Nanobody variants against a Hypocreales GldA domain-containing protein

The target was an iron-type alcohol dehydrogenase/glycerol dehydrogenase GldA domain-containing protein from Hypocreales.

Target sequence, possibly a single domain: MASYEYNESNQRVLFGEDSLSKLPSELSKLGCTKPLILTTPSKASYVDDVAKLLSGQIAGSFTRVTMHTPKEVTEEALKHLTSVGADCFVSIGGGSAVGLGKALFVRTGLPHICIPTTYAGSEMTPIVGQTENRVKVTHVDRKAIPAVVIYDVKLTLTLPTNISATSGLNAMAHAGMWTSTT

Starting nanobody, numbered sequentially: QVQLQESGGGLVQAGGSLRLSCTASGRTFSISALGWFRQAPGKEREFVATVNVFTGKTDYADSVKGRFTISRDNAKNTVYLQMNSLKPEDTAVYYCAADKYVRDPYSLDWDYWGQGTQVTVSS

All structures and shifts in binding were computed, and none was checked by experiment.

The first variant was F54V, in CDR2, where the binder's Phe54 rested against the target's Leu78, Arg107 and Thr108. By the model, it was less likely to bind than the starting design, which remained the incumbent. Valine only grazed those residues, and the binder's Phe29 lost its backbone hydrogen bond to Arg107. The short side chain probably could not cover the same surface.

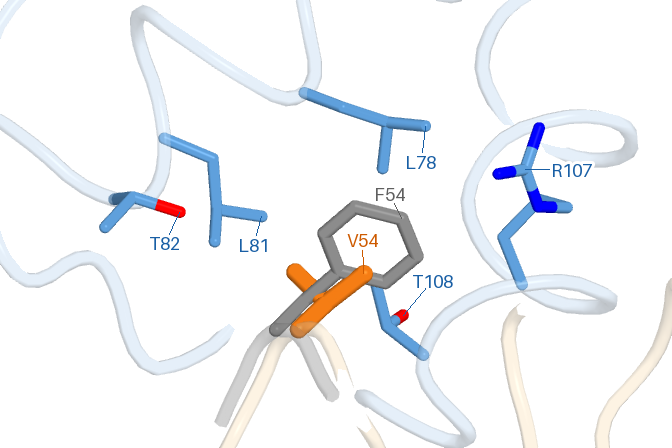
F54V beside Leu78, Arg107 and Thr108, with the old side chain gray, the new one orange and target residues blue. In every panel, a dashed line is a polar contact in that particular model; the text follows the consensus of the predictions, so the two can differ.

S30T+F54L changed the same phenylalanine along with CDR1's Ser30, which brushed the target's Arg107. This variant was predicted to be far less likely to bind. The model could not place it reliably, and neither edit could be singled out.

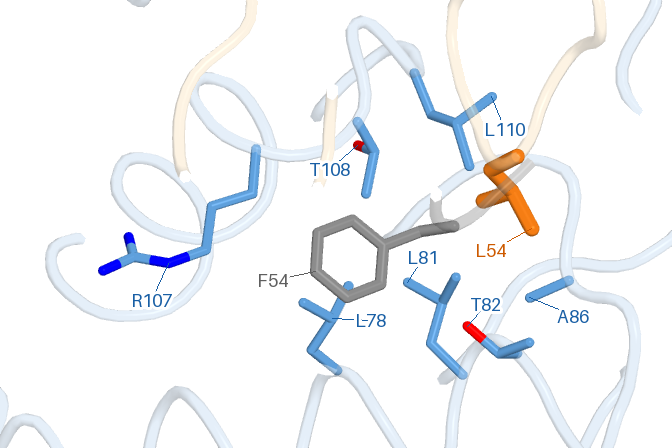
F54L with the target's Leu78, Thr82, Arg107 and Thr108.

F54V+V102Y paired the valine edit with one in CDR3, where Val102 lay against the target's Val106, Thr108 and Gly109 and hydrogen-bonded to Val106, backbone to backbone. The model rated it far less likely to bind. Tyr102 kept that bond but not the packing, Val54 met only Thr108, and the binder's Phe29 and Lys100 lost their backbone bonds to Arg107. Loosening both loops together may have been too much.

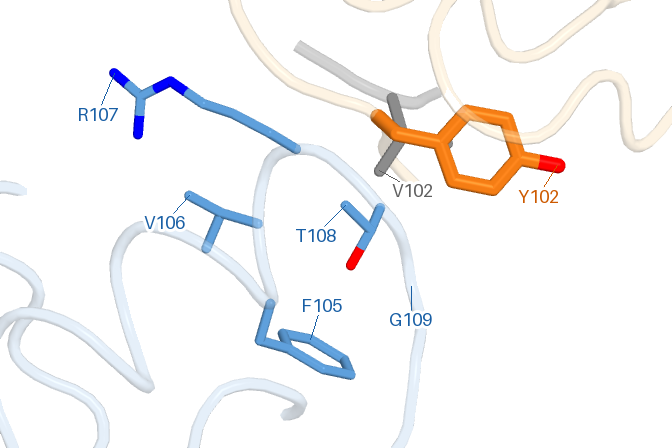
V102Y beside target residues Phe105 through Gly109.

S32N+D104N altered CDR1's Ser32, which touched and hydrogen-bonded to the target's Arg107, and CDR3's Asp104, which skimmed the target's Lys143. Binding became much less likely, by the model, and no dependable pose emerged. Crowding at Arg107 or the loss of a negative charge near Lys143 could have been responsible.

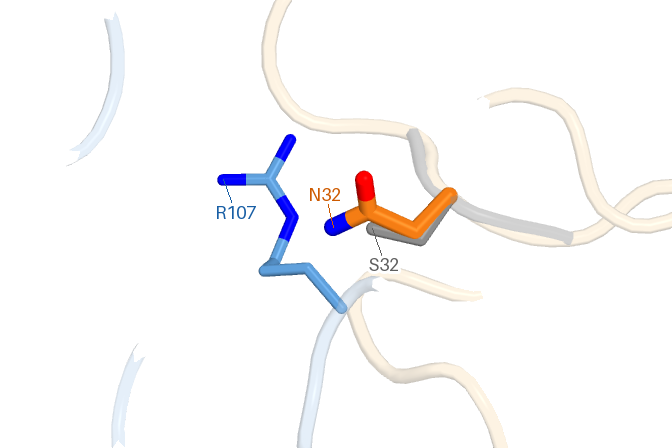
S32N beside the target's Arg107, laid onto the incumbent's pose.

S32Y+Y101N put a ring in place of Ser32 and removed one from CDR3, where Tyr101 contacted the target's Val106, Arg107 and His139. This too was far less likely to bind in the model, which left its placement uncertain. Added bulk and lost aromatic packing were both plausible causes.

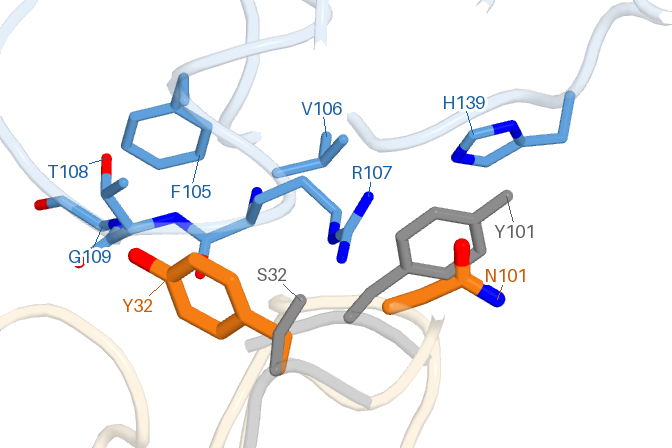
S32Y+Y101N with the target's Val106, Arg107 and His139, laid onto the incumbent's pose.

I31V+S32E shortened CDR1's Ile31, in slight contact with the target's Arg107, and made Ser32 acidic. The model judged it much less likely to bind and found no convincing pose. Glutamate can pair with arginine, but position 32 may have lacked room for it.

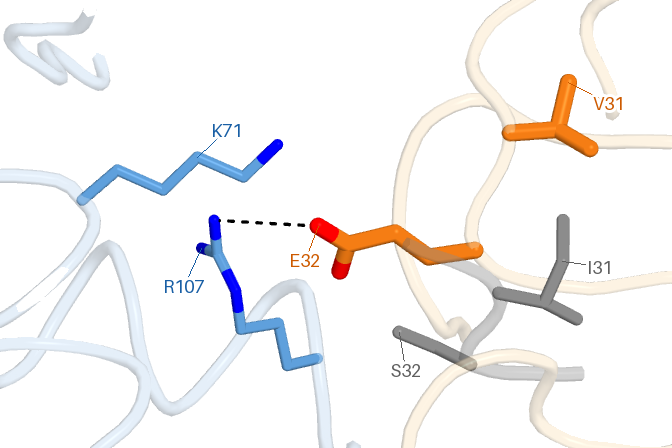
I31V+S32E near the target's Lys71 and Arg107.

T55I+V102Y combined the tyrosine at 102 with an edit to CDR2's Thr55, which sat against the target's Thr108 and Leu110. By the model, it was about as likely to bind as the incumbent, and it was not kept. Ile55 retained Leu110, while Tyr102 held the backbone bond and the contacts with Thr108 and Gly109. Tyrosine thus appeared tolerable here with Phe54 intact.

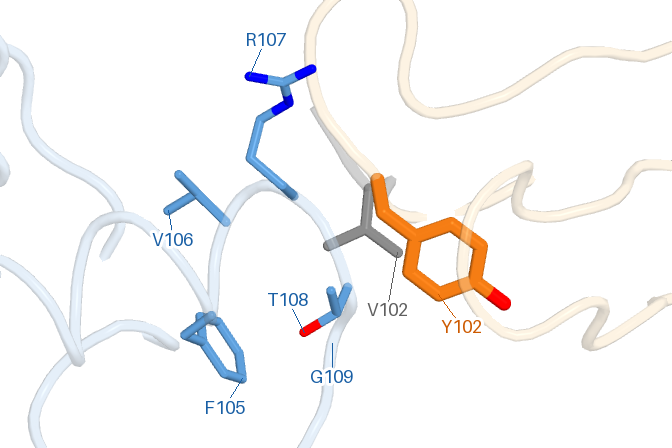
V102Y with the target's Val106, Thr108 and Gly109.

K100E reversed the charge of CDR3's Lys100, whose backbone hydrogen-bonded to the target's Arg107. The variant was modelled as less likely to bind. That bond survived, but others shifted: the binder's Phe29 lost its bond to Arg107, Ser32 switched to that residue's backbone, and Arg27 gained a salt bridge with the target's Glu75. These mixed changes did not clearly explain the decline.

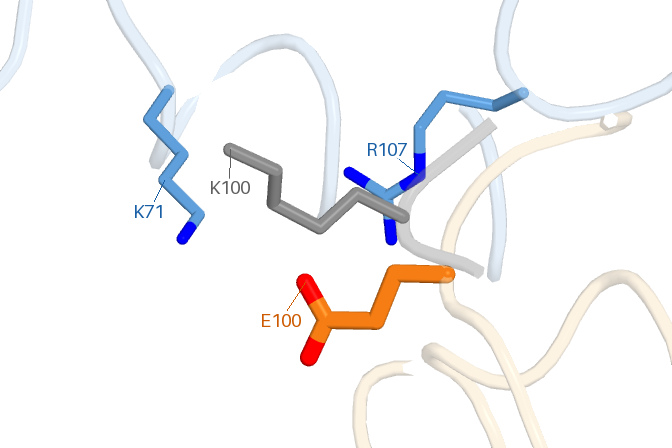
K100E near the target's Lys71 and Arg107.

I31Y+N52G enlarged Ile31 and removed the side chain of CDR2's Asn52, which touched the target's Thr108 and hydrogen-bonded to the backbone of Arg107. The model found it far less likely to bind. Neither new residue held a lasting contact, and the binder's Phe54 and Val102 lost some packing. Asn52 may have anchored its loop, though the pair did not isolate that effect.

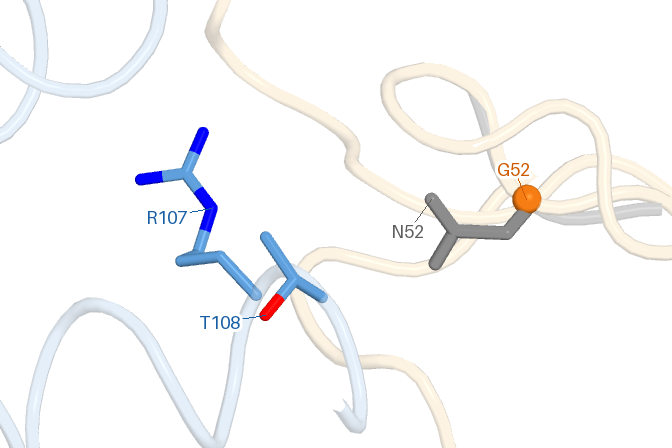
N52G beside the target's Arg107 and Thr108.

F54Y added a hydroxyl to the ring lying against the target's Leu78, Arg107 and Thr108. This variant was more likely to bind, by the model, and became the incumbent. Tyr54 kept that packing, and its backbone gained a hydrogen bond to Thr82. The binder's Phe29 and Ser32 lost their bonds to Arg107, while Arg27 no longer sat near the target's like-charged Lys71. The ring probably preserved the fit while allowing a slightly better seating.

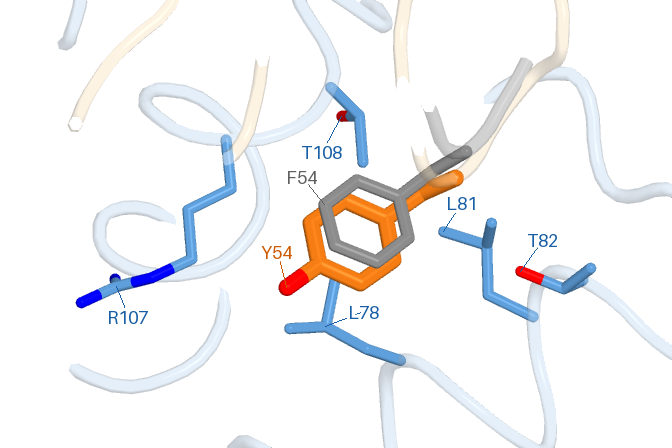
F54Y among the target's Leu78, Thr82, Arg107 and Thr108.

T55D placed an acid where Thr55 met the target's Thr108 and Leu110. The model rated it far less likely to bind than the new incumbent and could not settle on a pose. Pressing a charge against a partly hydrophobic patch was the likely cost.

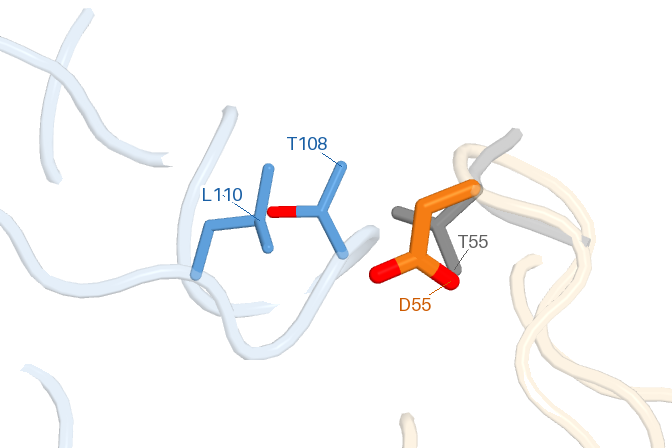
T55D beside the target's Thr108 and Leu110, laid onto the incumbent's pose.

F29D replaced a CDR1 ring that now contacted the target's Lys71, Glu75 and Arg107. The predicted likelihood of binding hardly moved, and the incumbent stayed. Asp29 formed a salt bridge with Lys71 but sat near the negative Glu75, and the binder's Arg27 lost its bridge to the target's Glu132. Gains and losses seemed to cancel.

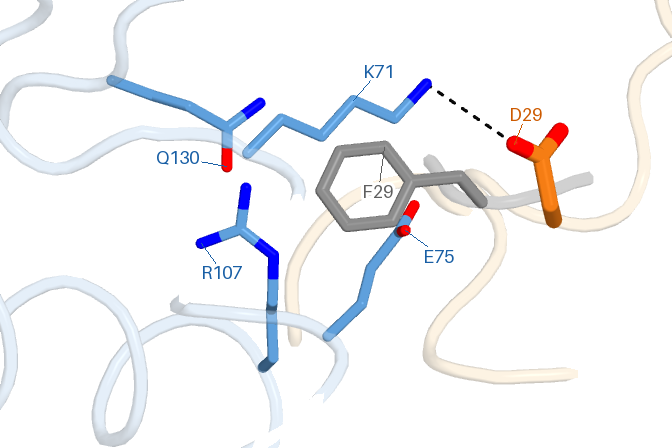
F29D with the target's Lys71, Glu75, Arg107 and Gln130.

A33T+D104E changed CDR1's Ala33 and CDR3's Asp104, neither of which consistently touched the target in the incumbent. By the model, the variant was more likely to bind, and both edits were carried forward. Glu104 formed a salt bridge with the target's Lys143, Thr33 stayed out of contact, and the binder's Lys100 came near the positive Arg107. The longer acid's reach was a plausible explanation, although an indirect contribution from Thr33 remained possible.

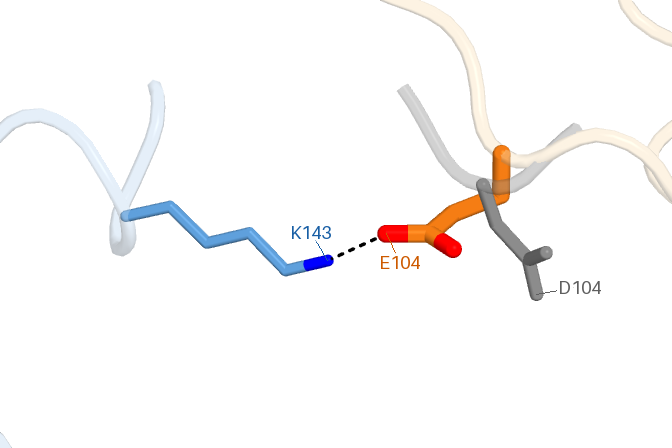
D104E beside the target's Lys143.

T55L+Y101R changed Thr55, next to the target's Thr108 and Leu110, and Tyr101, against Val106, Arg107 and His139. The model made this variant much less likely to bind. Leu55 kept the threonine's contacts, but Arg101 traded the tyrosine's for the target's Asp141, and the binder's Tyr54 lost Thr82 and Thr108. This pointed toward the missing ring without clearing Leu55.

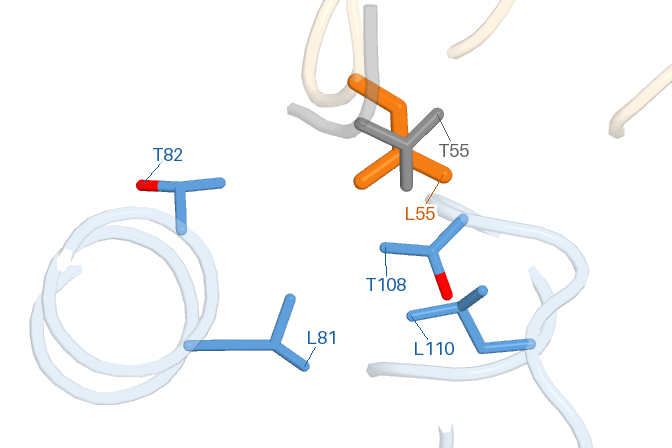
T55L with the target's Leu81, Thr82, Thr108 and Leu110.

R27P+S32A altered two CDR1 residues: Arg27, salt-bridged to the target's Glu132, and Ser32, still touching Arg107 without a hydrogen bond. The result was more likely to bind, according to the model, and took over as incumbent. Pro27 made no persistent contact, while Ala32 still lay against Arg107. The contacts did not explain the gain; proline may have stiffened the loop, or alanine shed an unneeded hydroxyl.

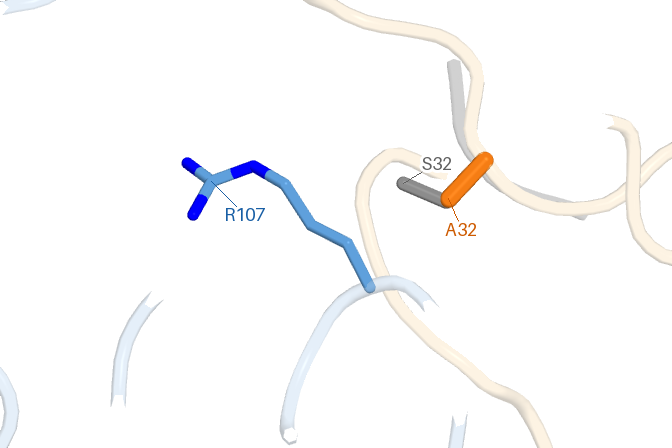
S32A beside the target's Arg107.

A32Y+V102Y put tyrosines at Ala32, against the target's Arg107, and at Val102, which now touched Arg107 and Thr108 and kept its backbone bond to Val106. The model scored binding as far less likely and gave no trustworthy pose. Since Tyr102 had been tolerated once, bulk at 32 was the stronger suspect.

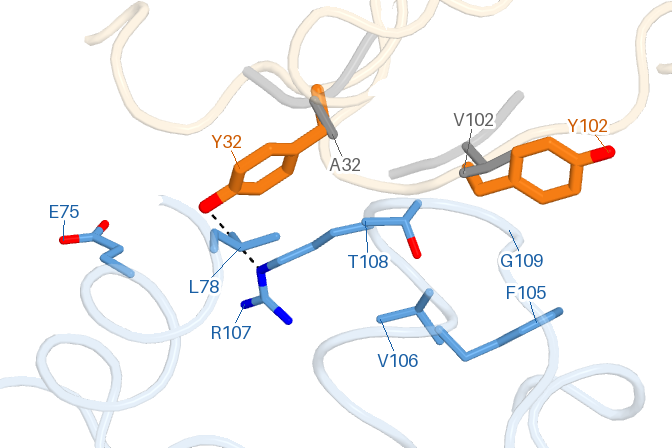
A32Y+V102Y with the target's Glu75, Leu78 and Phe105 through Gly109.

K100E was tried again, with Lys100 now only brushing the target's Arg107. It was less likely to bind than the incumbent, by the model, and was dropped. Glu100 formed a salt bridge with Arg107, but the binder's Phe29 lost contact with the target's Gln130 and Glu132. In both backgrounds, the acid seemed to disturb CDR1.

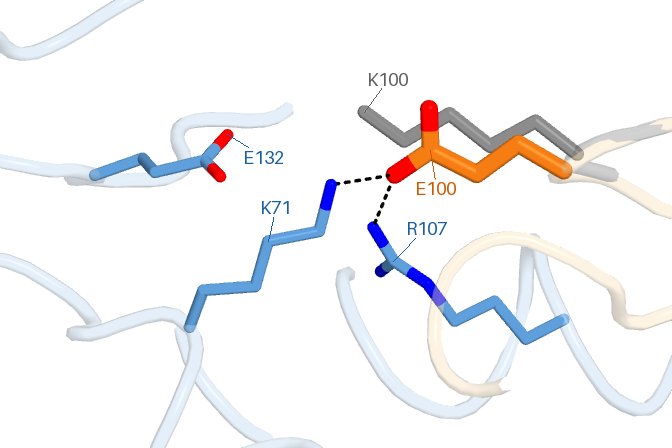
K100E with the target's Lys71, Arg107 and Glu132.

The best design overall carried R27P+S32A+A33T+F54Y+D104E. By the model, it was far more likely to bind than the start, and its interface was predicted with confidence.

Final sequence: QVQLQESGGGLVQAGGSLRLSCTASGPTFSIATLGWFRQAPGKEREFVATVNVYTGKTDYADSVKGRFTISRDNAKNTVYLQMNSLKPEDTAVYYCAADKYVREPYSLDWDYWGQGTQVTVSS

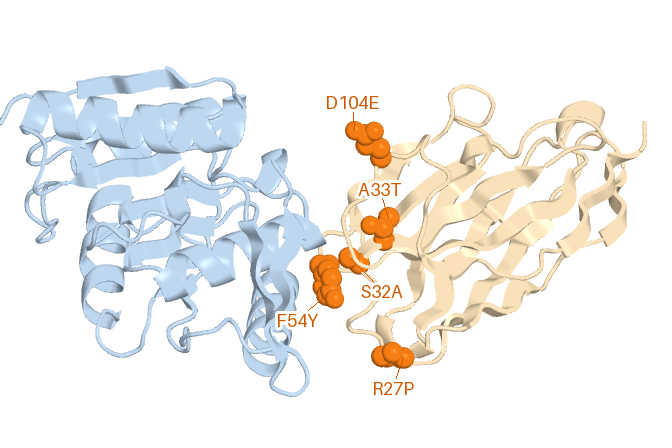
The final complex, with the target pale blue, the binder pale orange and side chains differing from the start as orange spheres.

The predictions favored a binder gathered around the target's helical Val106, Arg107 and Thr108. They favored an aromatic ring at binder position 54, preferably tyrosine, against Leu78, and an uncharged residue at 55 beside Leu110. Asn52 bonded to Arg107's backbone, Tyr101 reached His139, and Val102 paired with Val106's backbone. Paired edits suggested keeping Asn52 and Tyr101, a small residue at 32, and glutamate at 104 for Lys143. Phe29 spread from Lys71 to Glu132 in the final design, though aspartate had been tolerated there earlier.

The predictions disfavored valine at 54 and acids at 55 or 100, each tested alone. Every variant with a residue larger than serine at 32 also fared much worse, though always alongside another edit. Salt bridges were an unreliable guide: Glu100 made one in a variant predicted less likely to bind, and Arg27's was lost in one predicted more likely.